The starting design was an antibody Fv modelled against chorismate mutase from Nocardiopsis, with its heavy chain seated on a largely helical face of the enzyme.

Target sequence: MNPVLRAVRGGTGVAGDTREAIAAATLAMVRGVLDRNGLSPADVACLWFTVTPDLTADVPPLVLREHRLLDDVPALCAAEPVWDGAPRRTVRVMALARVEPGHEVRHVYLDGATRDRP

Starting design: VH: QVQLQQSGPGLVKPSQTLSLTCGISGDSVTSSGSYWNWLRQSPSRGLEWLGRTFYVEQWFNDYAVSMKSRITINPDTSRNQFSLQLNSVTPEDTAVYYCARIHHERGEGTDTETIVWGRGTLVTVSS VL: QSVLTQPPSASGTPGQRVTISCSGSSSNIGKSDVNWYQQVPGKPPKLLIYYDKNRASGVSDRFSGSKSGTSASLAISGLQSEDEADYYCEAFDSRIGDFVFGGGTKLTVL

Predicted complex (target, then binder):
Amino acid sequence: MNPVLRAVRGGTGVAGDTREAIAAATLAMVRGVLDRNGLSPADVACLWFTVTPDLTADVPPLVLREHRLLDDVPALCAAEPVWDGAPRRTVRVMALARVEPGHEVRHVYLDGATRDRP
Amino acid sequence: QVQLQQSGPGLVKPSQTLSLTCGISGDSVTSSGSYWNWLRQSPSRGLEWLGRTFYVEQWFNDYAVSMKSRITINPDTSRNQFSLQLNSVTPEDTAVYYCARIHHERGEGTDTETIVWGRGTLVTVSS
Amino acid sequence: QSVLTQPPSASGTPGQRVTISCSGSSSNIGKSDVNWYQQVPGKPPKLLIYYDKNRASGVSDRFSGSKSGTSASLAISGLQSEDEADYYCEAFDSRIGDFVFGGGTKLTVL
């Protein structure tokens, strides 16, 4: 059977606006997407990130390159919209990945990181 | 001045677990930008990267796809070392095993990379 | 059979220039950076070149790396007897999902 393309989403809160906090959050989220869906790096076709405007110390695609995680996968990063209900200090990802037909996609939302952060 | 000191048994029986340790002097196992790697080299398979551990506010591991089901790499901050465990070994796992510190620094224009290697440990898997 | 193909041997005389090739594919060298390593018998490998063409700290400017398409090259100018060693190329392969090494080239200085 030929693999099919499916989108896998992730989101996480970030402890603060520092390179280290953005890196830790990005790595945990992206690894979670791979692990929970049984994906290898070869299965990922592209990545789309968003960051909230209050995160300025680094960007997720540069984190991936620095840590050699999916660093040959095309990635873009955009700002999240500012609106009345928008969360603070948040990183999100949309990964387009090759999966076996019938695979039940498992989206990744890291607990506490998106809801409990100050 | 970073140095790595490998230790562990050189003979392991088939189906058992291979265990090696790499001690670190001149750097910390939690140091920013440092990645703690295991590799091996044999005449039949050549050089192979096995995996790494590194610290960015938490520990992360990366393992070679071929090894992922059998390998564990653990840091030990109190002893400033990191270890390799490879389960269910066969004679095909006979090789010289190396630990290595790969250090990346983000620079203006060009990032830099340096590597420090352990001396290597020959591990023979035989009955 | 290595994913990256290197000639098994190369030779030159002192002062000459020698090149060592590394042939790959669009899934490795064509998309990923190439590293080069020198290994003197009985010692661990030593990083010579990273990111295709950057010399590692302490490596002579006699060593240079280049890449074109799916092939990479290590050049050694002003060949010296201490350059006699094995040389390996390395890249990440996106199809396999692992770092892959060439089979190595044994350089003899005549």

All structures and binding changes described here were computational predictions, not observations. Binder residues carry H: (heavy) or L: (light), numbered sequentially along each chain; unprefixed residues belong to the target.

In CDR-H2, H:F54, H:V56 and H:F60 covered A23, A24, L27 and H67, while framework residue H:D62 paired with R31. CDR-H3 formed salt bridges from H:R106 to D58 and E66, H:D111 to R65, and H:E113 to R68. This was the initial baseline.

With L:K31R and L:D52N, the first design was expected to be a stronger binder and became the baseline. L:R31 in CDR-L1 only grazed D72, as the lysine had, and CDR-L2 position L:52 made no stable contact in either form. Packing appeared elsewhere: H:F60 on A28, H:H104 on E66 and L:F99 on R68. Removing a negative charge may have suited the acidic D71–D72 loop, but the direct contacts did not explain the gain.

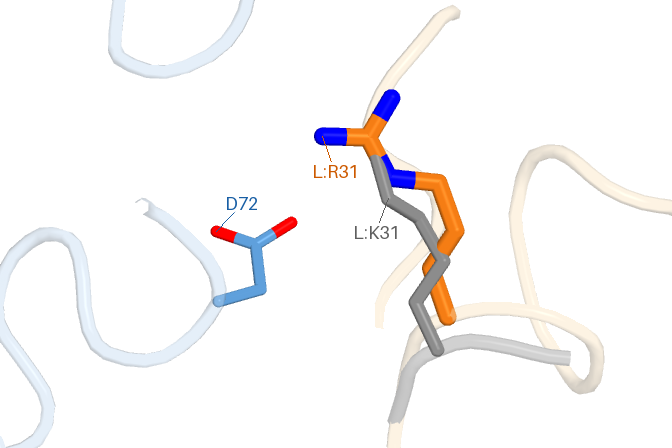
L:K31R beside D72, with the old side chain gray, the new one orange and target residues blue. Throughout, dashed lines are the polar contacts of just the one model drawn; the description keeps to bonds found in a majority of the models.

Combining H:F54K, H:E57V and L:R31L gave a design expected to be a much weaker binder. No reliable pose emerged. H:F54 had packed against L27 and H67, and H:E57 against E20, A21 and A24. Putting a charge in place of the aromatic ring was a plausible cause, though it was not tested alone.

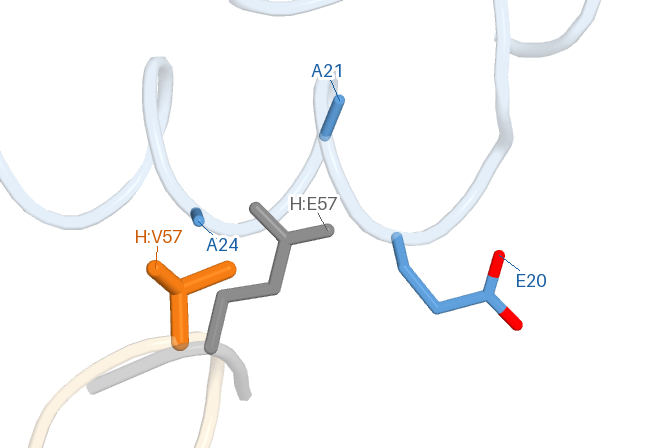
H:E57V overlaid on the baseline pose near E20, A21 and A24.

H:V56P with L:S32L was also expected to yield a much weaker binder. The complex could not be modelled confidently. The valine had rested on E20, A23 and A24, whereas L:S32 only brushed D72. Proline restricts the backbone and may have distorted CDR-H2.

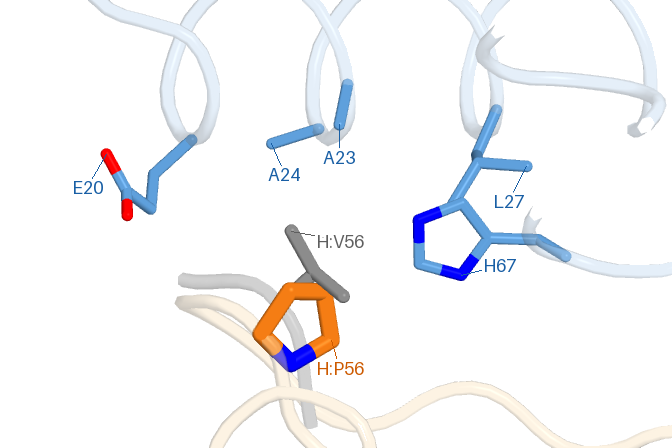
H:V56P superimposed on the baseline pose with E20, A23, A24, L27 and H67.

A design carrying H:H104F, H:I115A and L:R31K was expected to be a far weaker binder. Its placement was uncertain. Beforehand, H:H104 had packed on E66, L:R31 had skimmed D72, and H:I115 had no persistent target contact. These contacts did not identify the cause.

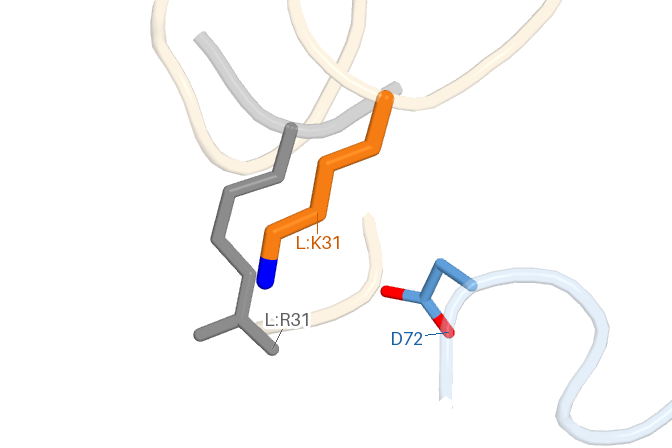
L:R31K beside D72.

Together, H:Y35I, H:E57L, L:R31K and L:D33S made an expected stronger binder, and all were carried forward. In CDR-H1, H:I35 gave up the tyrosine's hydrogen bonds to E66 and H67. H:L57 kept the packing on A21 and A24, while L:K31 settled against D72. Unlike the aspartate, L:S33 reached R68, through a backbone hydrogen bond. L:Y51 gained packing on R65 and L:E90 a salt bridge to R68, although H:D111 lost its bridge to R65. Shedding acidic groups near E20 and the acidic loop may have helped.

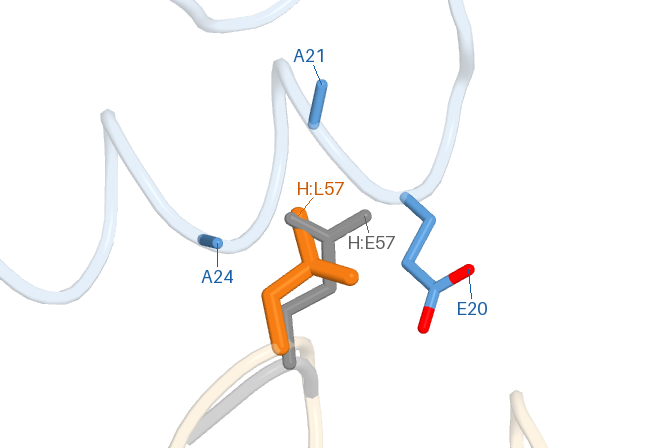
H:E57L against E20, A21 and A24.

After H:R106S and L:F92G, a much weaker binder was expected. The model found no dependable pose. The arginine had bridged D58 and E66 and packed on R19 and L62; L:F92 in CDR-L3 had covered P41. Serine and glycine were probably too small to replace those contacts.

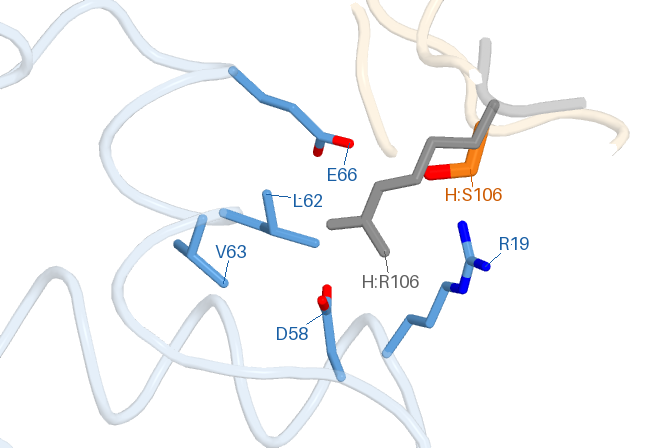
H:R106S overlaid on the baseline pose with R19, D58, L62, V63 and E66.

The design with H:S31N and H:D111E was expected to be a stronger binder and replaced the baseline. H:E111 restored the salt bridge to R65 despite lying near the like-charged E66, presumably because glutamate reaches farther than aspartate. Neither residue at H:31 engaged the target steadily, and H:V56 added packing on L27. The mutations' separate contributions were unresolved.

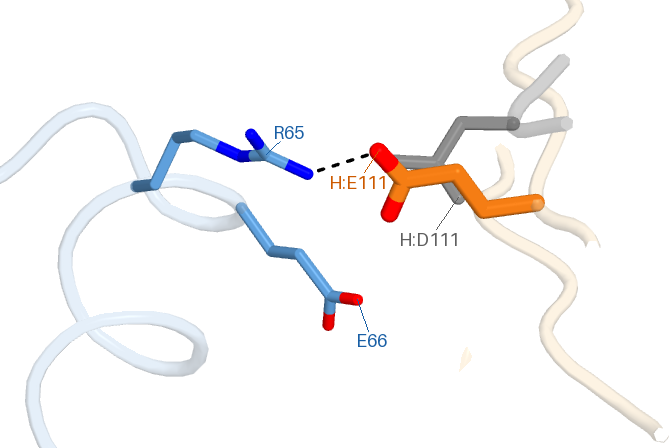
H:D111E beside R65 and E66.

Introducing H:L57P, L:A91P and L:S94K produced an expected far weaker binder. H:P57 kept E20 and A24 but lost A21, and neighbouring H:V56 lost L27. L:P91 remained marginal at R68, while L:K94 added P41 to the serine's contact with A42. New bonds from L:K67 to D72 and L:E90 to R68 did not compensate, perhaps because the prolines strained their loops.

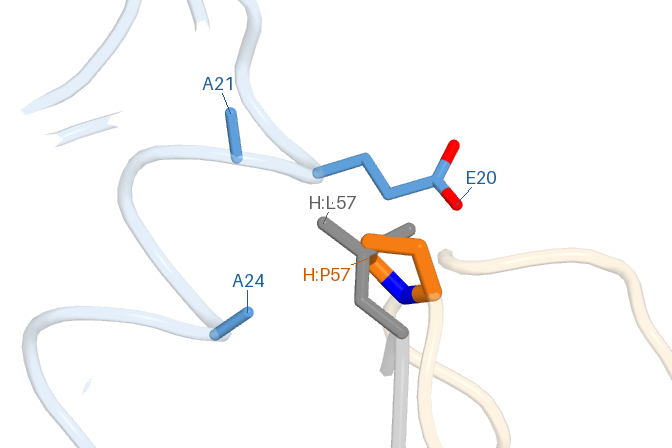
H:L57P against E20, A21 and A24.

L:Y51S, L:F92V and L:F99S resulted in a design expected to be a weaker binder. The three aromatic rings had packed on R65, P41 and R68, respectively. Their smaller replacements only grazed R65 or R68, and H:V56 lost L27. Broad rings apparently covered these arginines and the proline better.

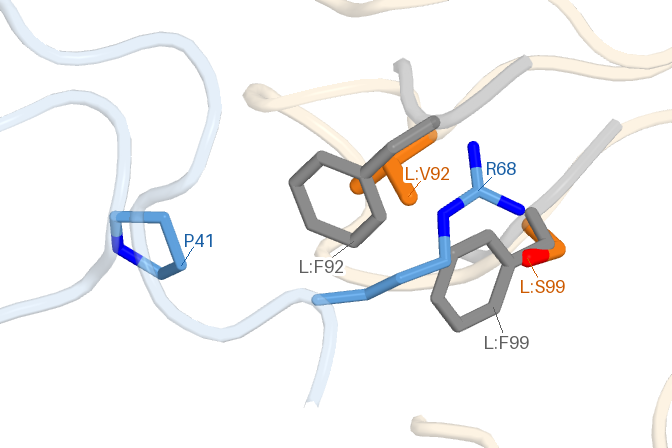
L:F92V and L:F99S with P41 and R68.

A much weaker binder was expected from H:R106Y, L:S33R and L:E90D. No convincing complex was obtained. Tyrosine could not reproduce the salt bridges of H:R106, and L:S33 had hydrogen-bonded to R68 and D71. A new positive charge near R68, with its partner L:E90 shortened, may have added to the loss.

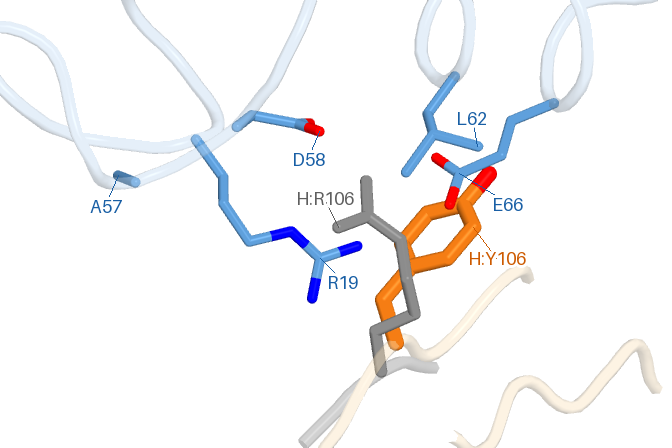
H:R106Y superimposed on the baseline pose with R19, A57, D58, L62 and E66.

H:F60Y, H:R106V, L:S33N and L:S94T likewise gave an expected much weaker binder. The pose was again unresolved. H:F60 had lain on L27, A28 and R31, L:S33 had bonded to R68 and D71, and L:S94 had touched A42. Those three changes were fairly conservative, making the loss of the arginine the likeliest explanation.

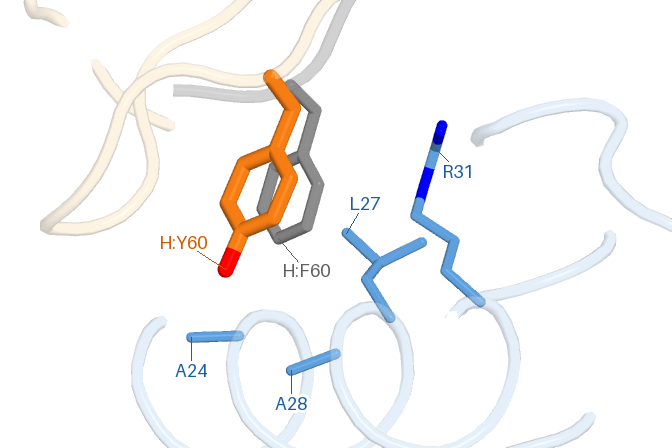
H:F60Y overlaid on the baseline pose with A24, L27, A28 and R31.

With H:H104F, L:N35Y and L:D98A, the design was expected to be a stronger binder, and it became the baseline. H:F104 still packed on E66 but lacked the histidine's hydrogen bond. L:Y35 packed on R68, which the asparagine had scarcely reached; position L:98 stayed out of steady contact. L:Y51 and L:S94 gained hydrogen bonds to the backbones of D71 and A42, and L:K67 paired with D72, while the H:S32–E20 bond and H:F60–A28 packing disappeared. Better coverage of R68 may have helped. Since H:F104 and L:K31 were both tolerated here, H:I115A became the suspect in the earlier design containing them, although the backgrounds differed.

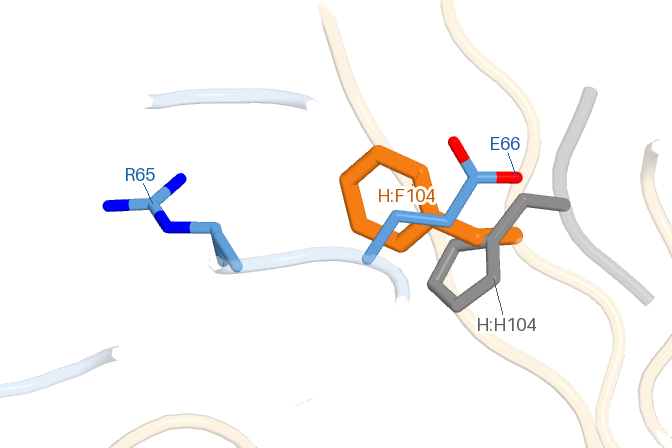
H:H104F beside R65 and E66.

Pairing H:R106Y with L:A91D led to an expected far weaker binder. The tyrosine retained packing on R19 but lost L62 and both salt bridges. L:D91, like the alanine, hardly reached R68. L:Y51 exchanged its hydrogen bond to D71 for one to R65, and the L:S33–R68 and L:S94–A42 bonds vanished. Relieving the like-charge pairing with R19 seemingly could not offset these losses.

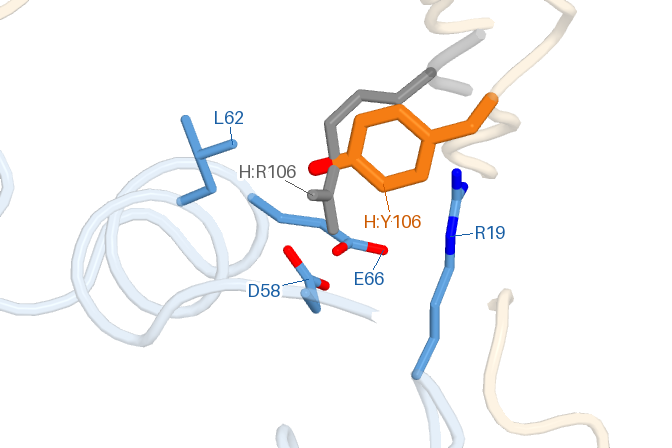
H:R106Y with R19, D58, L62 and E66.

The combination of H:Y55K and L:E90W was expected to make a much weaker binder. H:K55 lost the tyrosine's faint contact with E20, and L:W90 lost the salt bridge to R68. Although H:E113 and L:Y35 bonded to R68 instead, L:S33 released R68 and D71, and L:K67 released D72. The bulky, uncharged tryptophan may have disturbed this network.

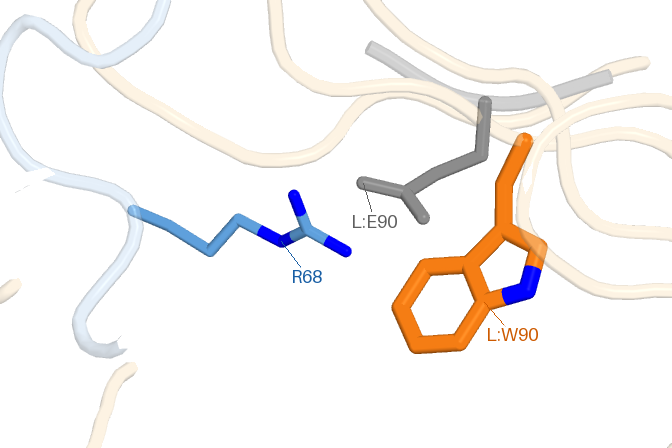
L:E90W near R68.

The best design overall was the baseline established by H:H104F, L:N35Y and L:D98A, which also retained H:S31N, H:Y35I, H:E57L, H:D111E, L:D33S and L:D52N. It was expected to be a much stronger binder than the start, and its interface was modelled confidently.

Final design: VH: QVQLQQSGPGLVKPSQTLSLTCGISGDSVTNSGSIWNWLRQSPSRGLEWLGRTFYVLQWFNDYAVSMKSRITINPDTSRNQFSLQLNSVTPEDTAVYYCARIHFERGEGTETETIVWGRGTLVTVSS VL: QSVLTQPPSASGTPGQRVTISCSGSSSNIGKSSVYWYQQVPGKPPKLLIYYNKNRASGVSDRFSGSKSGTSASLAISGLQSEDEADYYCEAFDSRIGAFVFGGGTKLTVL

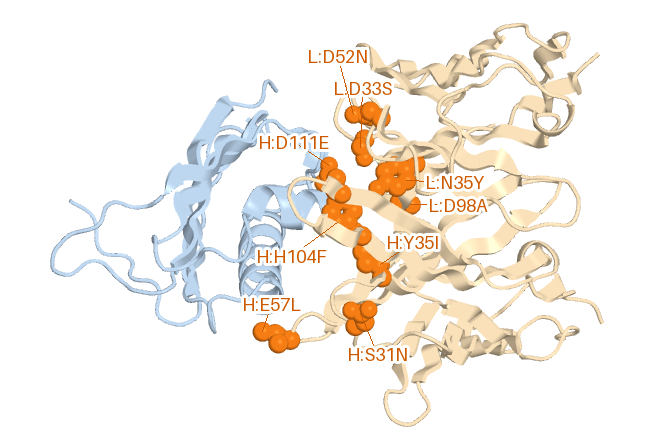
The final complex, with the target pale blue, the binder pale orange and side chains differing from the start as orange spheres.

The predictions favored nonpolar side chains at H:F54, H:V56, H:L57 and H:F60 over the E20–R31 helix and H67, with acidic H:D62 opposite R31. They favored arginine at H:106, long enough to pack on L62 and bridge D58 and E66: every design replacing it fared far worse, though always alongside other mutations. R68 was best served by glutamate at L:90 and aromatic rings at L:35 and L:99, with further rings at L:51 for R65 and L:92 for P41. The D71–D72 loop suited neutral or positive hydrogen-bond donors, namely L:S33, L:N52 and L:K67. Glutamate at H:111 accompanied a gain, but its bridge to R65 did not persist in the final model. The predictions argued against prolines at H:56 and H:57, shrinking the contacting aromatic residues of the light chain, and removing the charged partners of D58, E66 and R68.